Interviewer: The target is the assimilatory-type sulfite reductase of Nitratidesulfovibrio vulgaris.

Target sequence: MSDEPKGAILQRDKLTYAIVPRTPCGLLTPDVLDAVSRVCRKYEVPIIKITSGQRLALVGMKKEAVEPMWEELRLDVGRAVELCVHYVQACPGTAVCRFGLQDSLGIGVAIEEEYVGHDFPAKVKFGISGCPFCCGESYLRDVGLVGTKKGWTLIVGGNSGGHPRIGDVLAEELSTDEAKGLIRKFMEFYRDNSGKRLRVSKFVEKTGIEAIRQAVLG

Starting minibinder: GSKMEKLFYKIQDIFENNDFVKNPDLVLNKLEEALDEFLKEVDEDTPPADIALAKSFKKDVKKIKKKKDEEEARIQMIIFMRKMAHDYLFGSQ

This is the structural model for those sequences.
């Protein structure tokens, strides 16, 4: 573990690695695509997979290729296994969706940028939906936003999997700035008060949504 | 707008104005009413794909309404919300 290449995940064959560059909210540019294509061809990377977290996994390189690939990609290292914000999933929102009510990509990119390099008690996943159809899975992520005509609804403590948890509404009718500010207060409260490796969903379940509201809303 | 697009804005309003976590049955009833109204108003100009999609959504709503466990119904409603948007935007036309 201590001798693993930076930002790399050992694969089941115990010989090859995967890396997951930062691609905030799944947004890609032609330059990013060119770099991924060029570097993956050079190092004979056999698999490029779009993940459920709206990121690109580059899979199957040897240990010694990891560092040069990071340098040649010139993309930020994704913290794929660390105790941090792993991703912000966001639907297109008002940028392109006819049903969009709020700019989910804009707030999603801003949130992702704010939490780069921050550590938390466990991995944290964001889900941001520009309207009530909830394409960002906002009730089933650790922190969720749902856009409405009146602003953002902030949801905390969702979890997906075999025993999913529906998140609890923390606040409603938030402006974009208010939503970002309240997320910051919630994330600080979580960091300061949670046990080690306790996911947001378990923290919210144990603490109770009303206690959380009192702590972060005042 | 098409009649199907108007249906989707009506469904969006239903979700926006009603808390499906607190009142899943109320929301399910409003969804069924909206789907029934759409199906009642179809005519020769309504695309067959839109009719089929609305009928599929109505079957989904009926399945969710039959769930005895309210938490399971809420989870299925979350899945259904996303499915409706996906099927309309990418699947029917």
């Amino acid at each position: 573990m201590s001798d693993e290449p930076k930002g790399a995940i050992l694969q089941r064959d115990k010989l090859t690695y995967a890396i997951v560059p930062r691609t905030p909210c799944g947004l890609l540019t032609p330059d990013v695509l060119d770099a991924v294509s060029r570097v993956c061809r050079k190092y004979e990377v056999p698999i490029i997979k779009i993940t459920s977290g709206q990121r690109l996994a580059l899979v199957g390189m040897k240990k010694e290729a990891v560092e040069p690939m990071w340098e040649e990609l010139r993309l930020d290292v994704g913290r794929a296994v660390e105790l941090c914000v792993h991703y912000v999933q966001a639907c297109p929102g008002t940028a392109v969706c006819r049903f969009g009510l709020q700019d989910s990509l804009g707030i999603g990119v801003a949130i992702e940028e704010e939490y780069v390099g921050h550590d938390f008690p466990a991995k944290v996943k964001f889900g941001i939906s520009g309207c009530p159809f909830c394409c960002g899975e906002s009730y089933l992520r650790d922190v969720g936003l749902v856009g409405t005509k009146k602003g953002w609804t902030l949801i905390v403590g969702g979890n997906s999997g075999g025993h999913p948890r529906i998140g609890d509404v923390l606040a409603e009718e938030l402006s974009t700035d208010e939503a970002k500010g309240l997320i910051r207060k919630f994330m600080e409260f979580y960091r300061d008060n949670s046990g080690k490796r306790l996911r947001v969903s378990k923290f919210v379940e144990k603490t109770g949504i009303e206690a959380i509201r009192q702590a972060v809303l005042g | 707008g098409s009649k199907m697009e108007k249906l989707f804005y009506k469904i969006q309003d239903i979700f926006e104005n009603n808390d499906f976590v607190k009142n899943p049955d109320l929301v399910l009833n409003k969804l069924e009413e909206a789907l029934d109204e759409f199906l009642k108003e179809v005519d020769e100009d309504t695309p067959p794909a839109d009719i089929a999609l609305a009928k599929s959504f109505k079957k989904d709503v009926k399945k969710i309404k039959k769930k005895k466990d309210e938490e399971e119904a809420r989870i299925q409603m979350i899945i259904f919300m996303r499915k409706m948007a996906h099927d309309y935007l990418f699947g029917s036309q």

All structures and outcomes here are computed predictions, not laboratory measurements.

What does the binder mutant I75→W + A85→W do?

Designer: I75 touches target P164 and I166, and A85 touches target F133. The mutant scores below the start, which remains the current lead. Both tryptophans reach more of the target, but binder R74, I78 and M81 lose contacts, suggesting that the added bulk displaces neighbours.

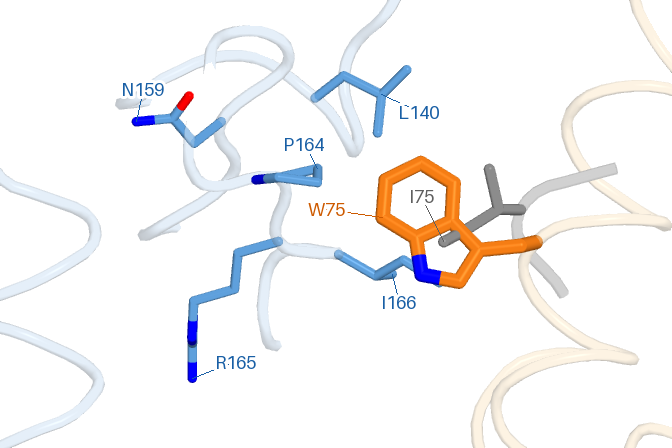
I75→W near target L140, P164 and I166, with the old side chain gray, the new one orange and target residues blue. Each close-up shows one of several predicted models, with close polar atoms joined by dashes; the discussion ignores those that don't recur across predictions.

Interviewer: And Q12→M + R82→K?

Designer: Q12 hydrogen-bonds to the target's F99 backbone; R82 bonds to its F133 and C135 backbones and forms a salt bridge with E137. The mutant scores about level. Methionine keeps the nonpolar contacts and lysine the salt bridge, perhaps making the lost bonds to F99 and C135 dispensable.

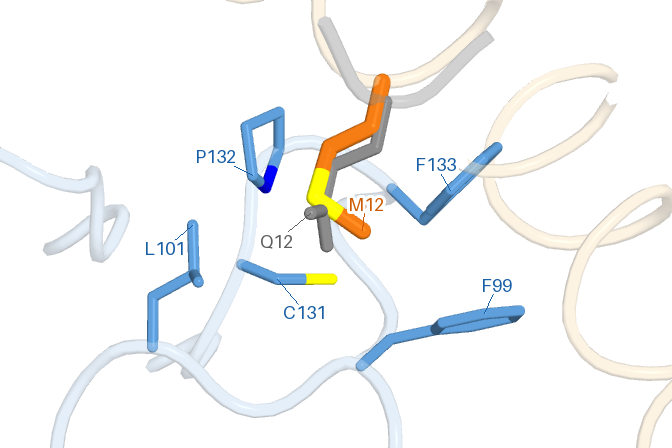
Q12→M beside target F99, L101, P132 and F133.

Interviewer: What about Q12→L + R82→K?

Designer: The same contacts are at stake, and again the result is about even. L12 leaves target F99 for C131, while binder E5 and D13 lose their salt bridges. New nonpolar contact may offset the polar losses.

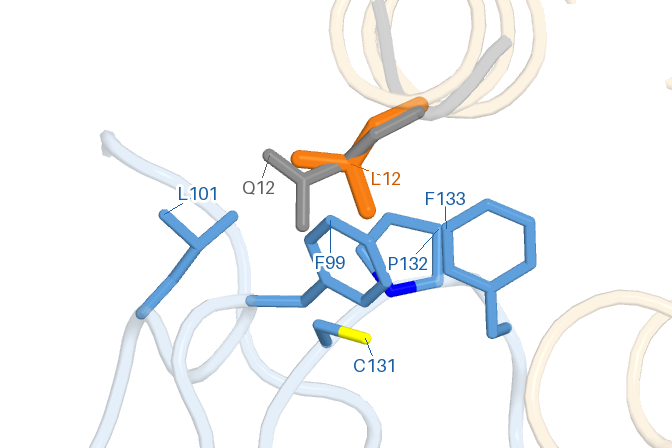
Q12→L beside target L101, C131, P132 and F133.

Interviewer: And I11→L + R82→K?

Designer: I11 rests against target F133, and R82 pairs with target E137. This mutant outperforms the start in silico and becomes the current lead. Both contacts persist, while binder F15 and E16 gain target F133 and P132, respectively. Leucine may seat helix 1 better, though neither mutation is tested alone.

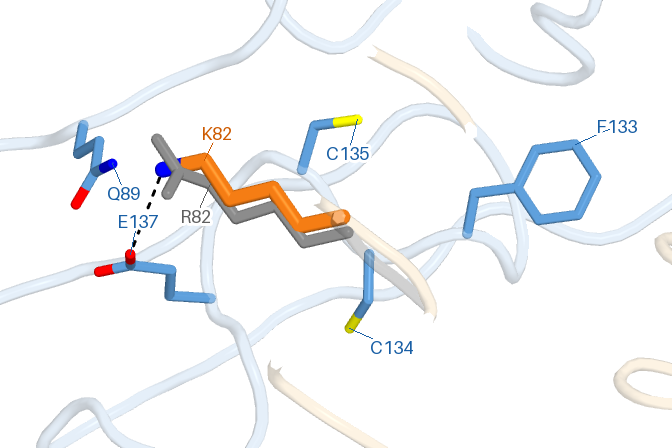
R82→K near target F133, C135 and E137.

Interviewer: How does Y9→F + Q12→L + F15→L + Q93→H fare?

Designer: Y9 and Q12 bond to the target backbone at R98 and F99, F15 touches target F133, and Q93 has no stable partner. It roughly ties the current lead. Those bonds disappear, possibly balanced by L12 reaching target C131 and L15 reaching target P132.

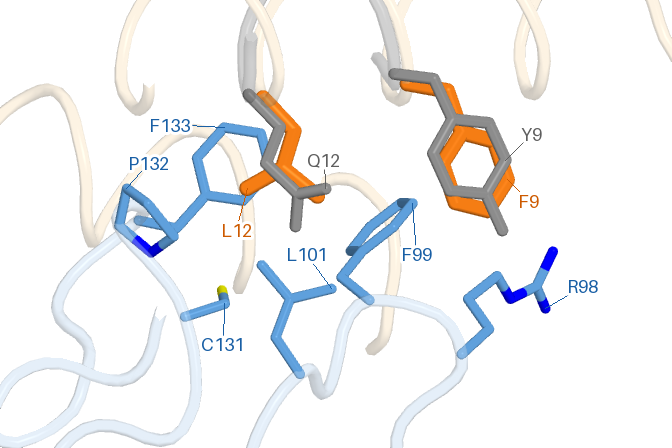
Q12→L and Y9→F around target R98, F99 and F133.

Interviewer: What happens with E5→Q + A85→Y?

Designer: E5 forms a salt bridge with target R98, and A85 lies against target F133. The mutant scores far below the current lead. Q5 hydrogen-bonds to R98, and Y85 adds target C97, F99 and C135, but binder R74 and I75 lose contacts. Lost charge, crowding or both could be responsible.

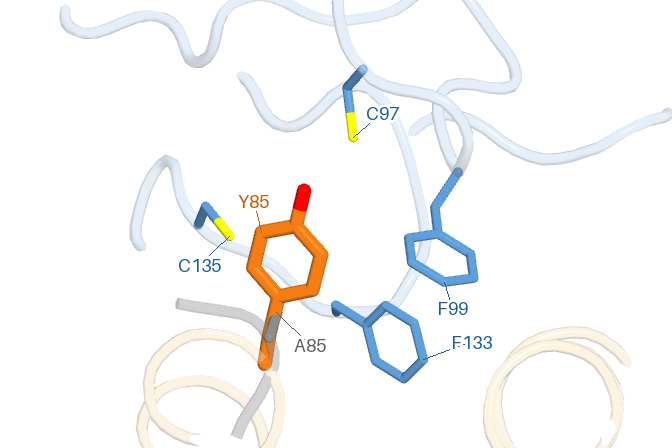
A85→Y among target C97, F99, F133 and C135.

Interviewer: And E5→Y + M81→I?

Designer: E5 pairs with target R98, while M81 meets target F133. This underperforms in silico by a wide margin. Both partners remain, but a hydrogen bond replaces the salt bridge, and helix 4 sheds contacts. The missing charge may matter, as may isoleucine's branching near the backbone.

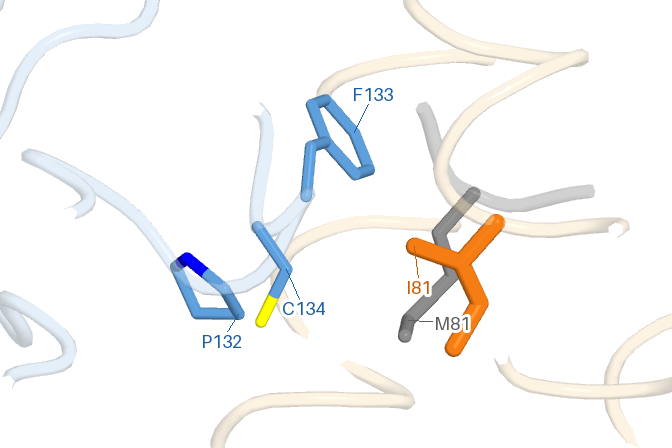
M81→I beside target P132, F133 and C134.

Interviewer: What about R74→W + K82→F?

Designer: R74 leans on target I166, and K82 pairs with target E137. The mutant scores far below the current lead. W74 keeps I166, but F82 cannot form the salt bridge, and binder I75 loses target P164 and I166. The rings plausibly unseat helix 4.

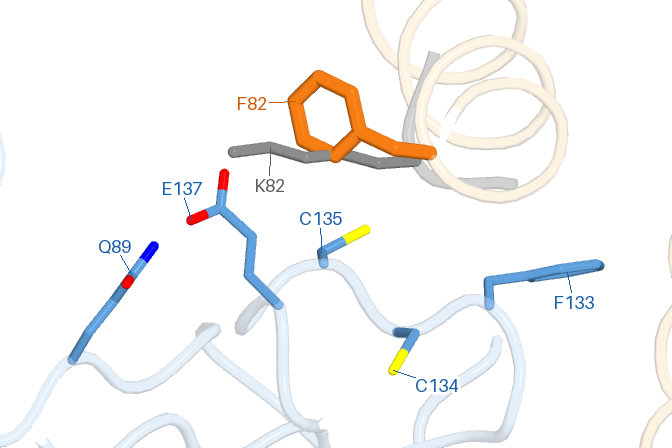
K82→F near target F133, C135 and E137.

Interviewer: How about E5→D + Y88→Q?

Designer: E5 engages target R98, and Y88 lies against target F99. It underperforms heavily in silico. Both contacts survive, yet binder F8 and L11 leave target F133, and Y9 loses its backbone bond. The shorter acid or the missing ring may shift helix 1.

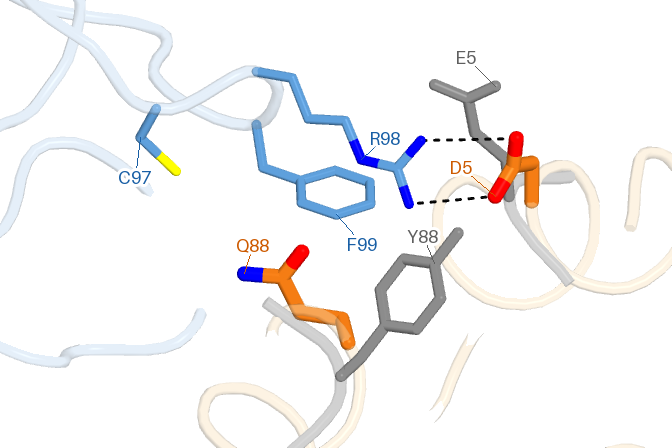
Y88→Q and E5→D around target R98 and F99.

Interviewer: And Y9→L + E71→M + I78→V + L89→D?

Designer: Y9 and L89 contact target R98 and F99, E71 grazes target I166, and I78 meets target Y139, L140 and I166. The score is essentially unchanged. L9 loses the backbone bond and V78 loses I166. D89 takes over the R98 salt bridge from binder E5, which may compensate.

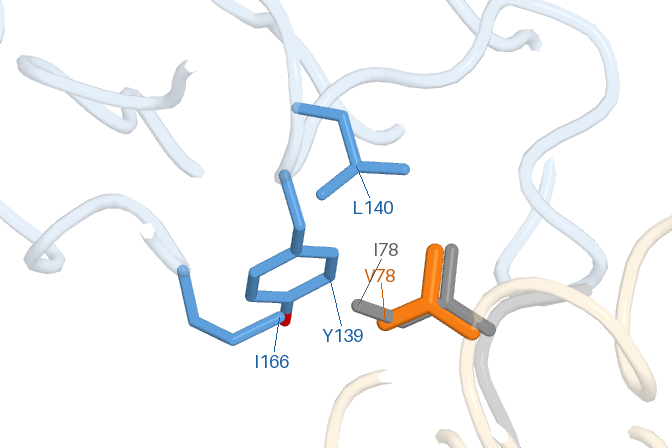
I78→V beside target Y139, L140 and I166.

Interviewer: What does F8→M + N29→D + I78→V + A85→H do?

Designer: F8 touches target F99 and F133, A85 shares F133, I78 sits by target L140, and N29 has no lasting contact. It scores on a par with the current lead. M8 keeps both rings, and H85 adds target F99 and C135. V78 retains only L140, but binder V21 reaches target Y139 and I166, perhaps filling in.

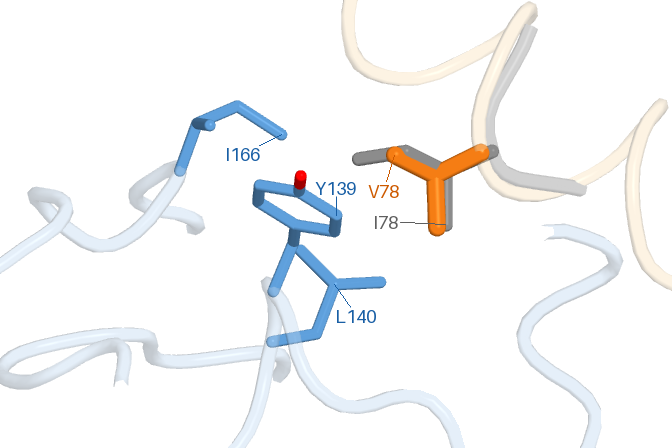
I78→V with target Y139, L140 and I166.

Interviewer: And E71→F + Y88→W?

Designer: E71 only brushes target I166, and Y88 contacts target F99. The mutant scores below the current lead. F71 spreads over target P164, R165 and I166, and W88 adds target R98. However, binder F8, Y9 and I75 lose interactions, so the larger rings may disturb the fit elsewhere.

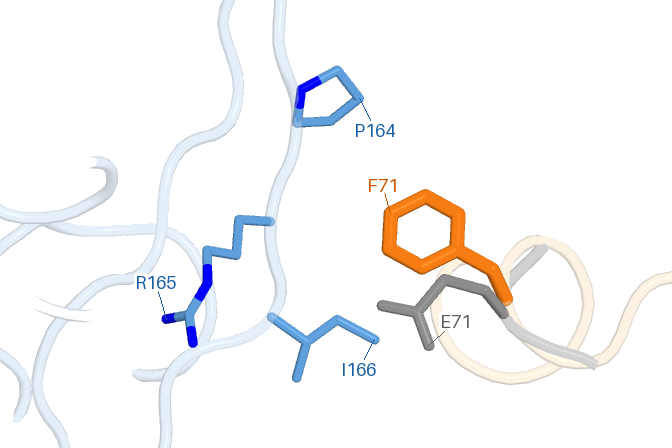
E71→F near target P164, R165 and I166.

Interviewer: What about E16→L + I78→V?

Designer: E16 touches target P132, T148 and K149, bonding to the K149 backbone; I78 touches target Y139, L140 and I166. This scores slightly above the current lead and replaces it. L16 trades the bond for contact with target L101, while V78 cedes I166 to binder V21. More continuous nonpolar packing may explain the gain.

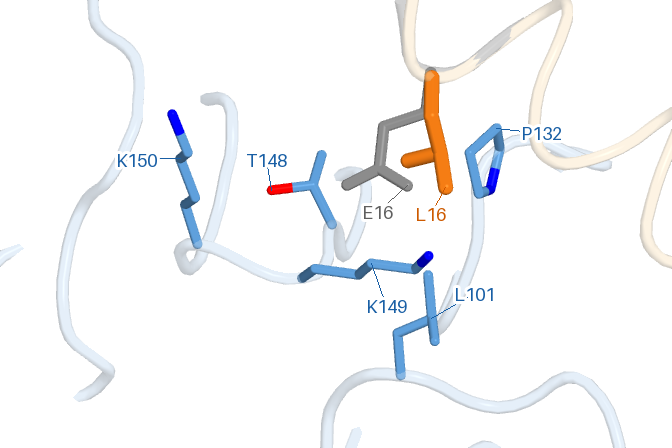
E16→L among target L101, P132, T148 and K149.

Interviewer: How does F8→M + F15→L + E71→K + I79→Y fare?

Designer: F8 and F15 flank target F133, E71 now bonds to the target's I166 backbone, and I79 has no steady partner. The mutant slightly outperforms the current lead in silico and is carried forward. M8 and L15 preserve their contacts, K71 bonds to the target's P164 backbone, and Y79 reaches target E137 and L140. That wider footprint may help, though no single mutation can be credited.

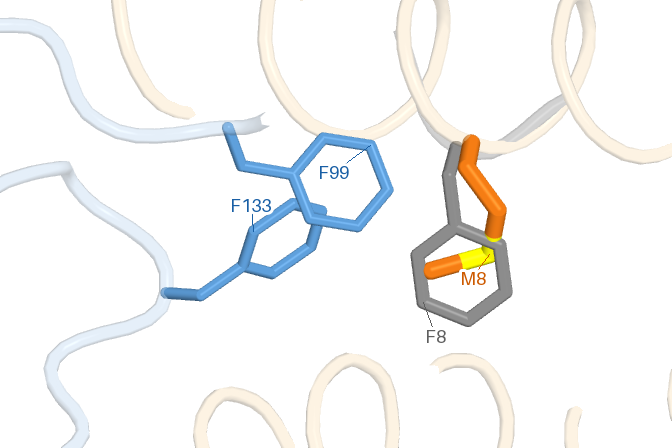
F8→M beside target F99 and F133.

Interviewer: And L16→W + K82→V?

Designer: L16 contacts target L101, P132, T148 and K149, and K82 pairs with target E137. The score hardly moves. W16 touches only target T148 and K150, and V82 loses the salt bridge but keeps target F133 and C135. The contacts do not explain why these losses cost so little.

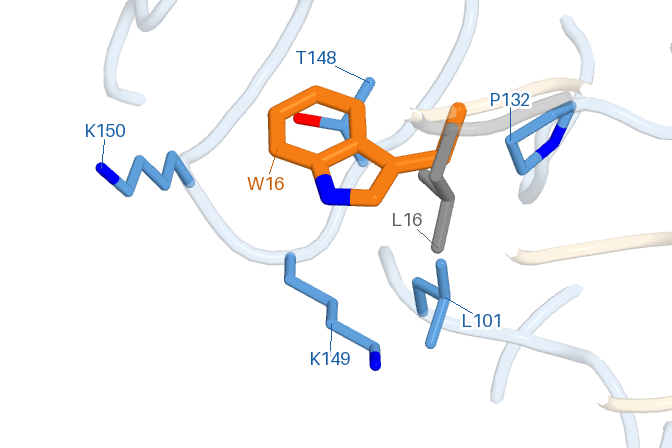
L16→W near target T148, K149 and K150.

Interviewer: What happens with L16→E + Y79→K?

Designer: L16 lies by target L101 and K149, and Y79 by target E137 and L140. It scores about the same as the current lead. E16 regains its K149 backbone bond, possibly offsetting K79's lack of stable contact.

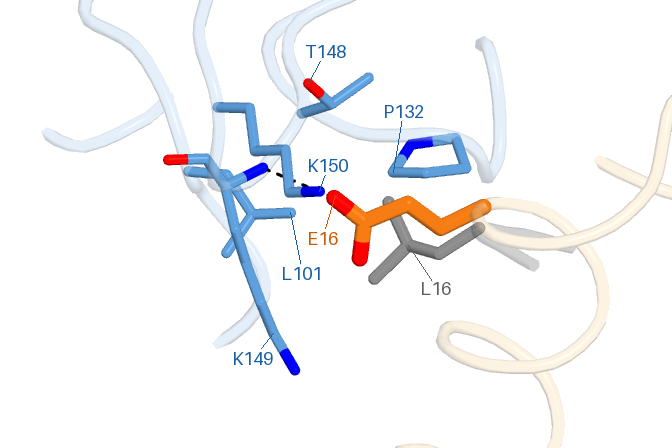
L16→E beside target P132, T148 and K149.

Interviewer: And M81→W + L89→Y?

Designer: M81 touches target F133, and L89 touches target R98 and F99. The mutant comes out about even in silico. W81 adds target C134 and Y89 bonds to the R98 backbone, while binder V21 loses its contacts, so the changes may cancel.

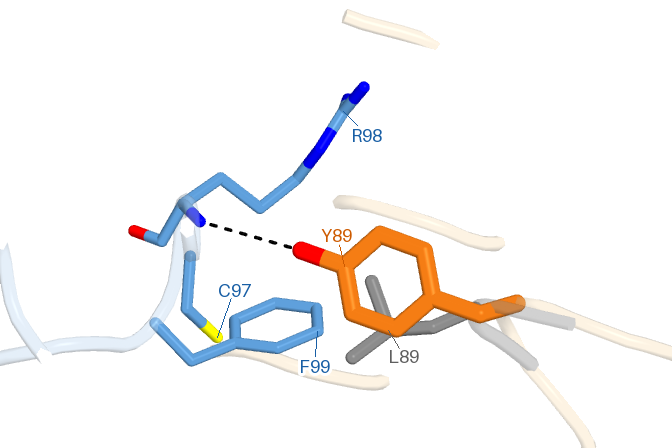
L89→Y near target C97, R98 and F99.

Interviewer: Which design ranks highest overall?

Designer: The one carrying F8→M + I11→L + F15→L + E16→L + E71→K + I78→V + I79→Y + R82→K. It scores far above the start, with a confidently predicted interface.

Final sequence: GSKMEKLMYKLQDILLNNDFVKNPDLVLNKLEEALDEFLKEVDEDTPPADIALAKSFKKDVKKIKKKKDEKEARIQMVYFMKKMAHDYLFGSQ

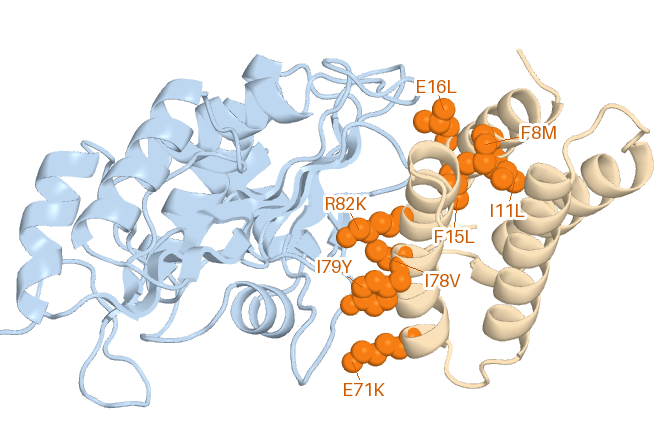
The final complex, with the target pale blue, the binder pale orange and side chains that differ from the start as orange spheres.

Interviewer: What does this target want from a binder?

Designer: The predictions favor nonpolar side chains around target F99 and F133, supplied by binder M8, L11, L15, M81, M84, A85, Y88 and L89. Binder L16 extends that surface toward target L101, while binder F20, V21, I75, V78 and Y79 cover the target patch of Y139, L140, P164 and I166.

At the edge, they favor keeping binder E5 and Y88 beside target R98 and F99. Every mutant changing either scores lower, although each carries another mutation too. Lysine suits binder position 82, but its salt bridge appears dispensable, as do the hydrogen bonds from binder Y9 and Q12.

Large aromatics at binder positions 74, 75, 82 and 85 appear only in lower-scoring pairs and look best avoided, whereas H85 and W81 are tolerated in their mutants. Extra contact seems useful only when the rest of the interface stays seated.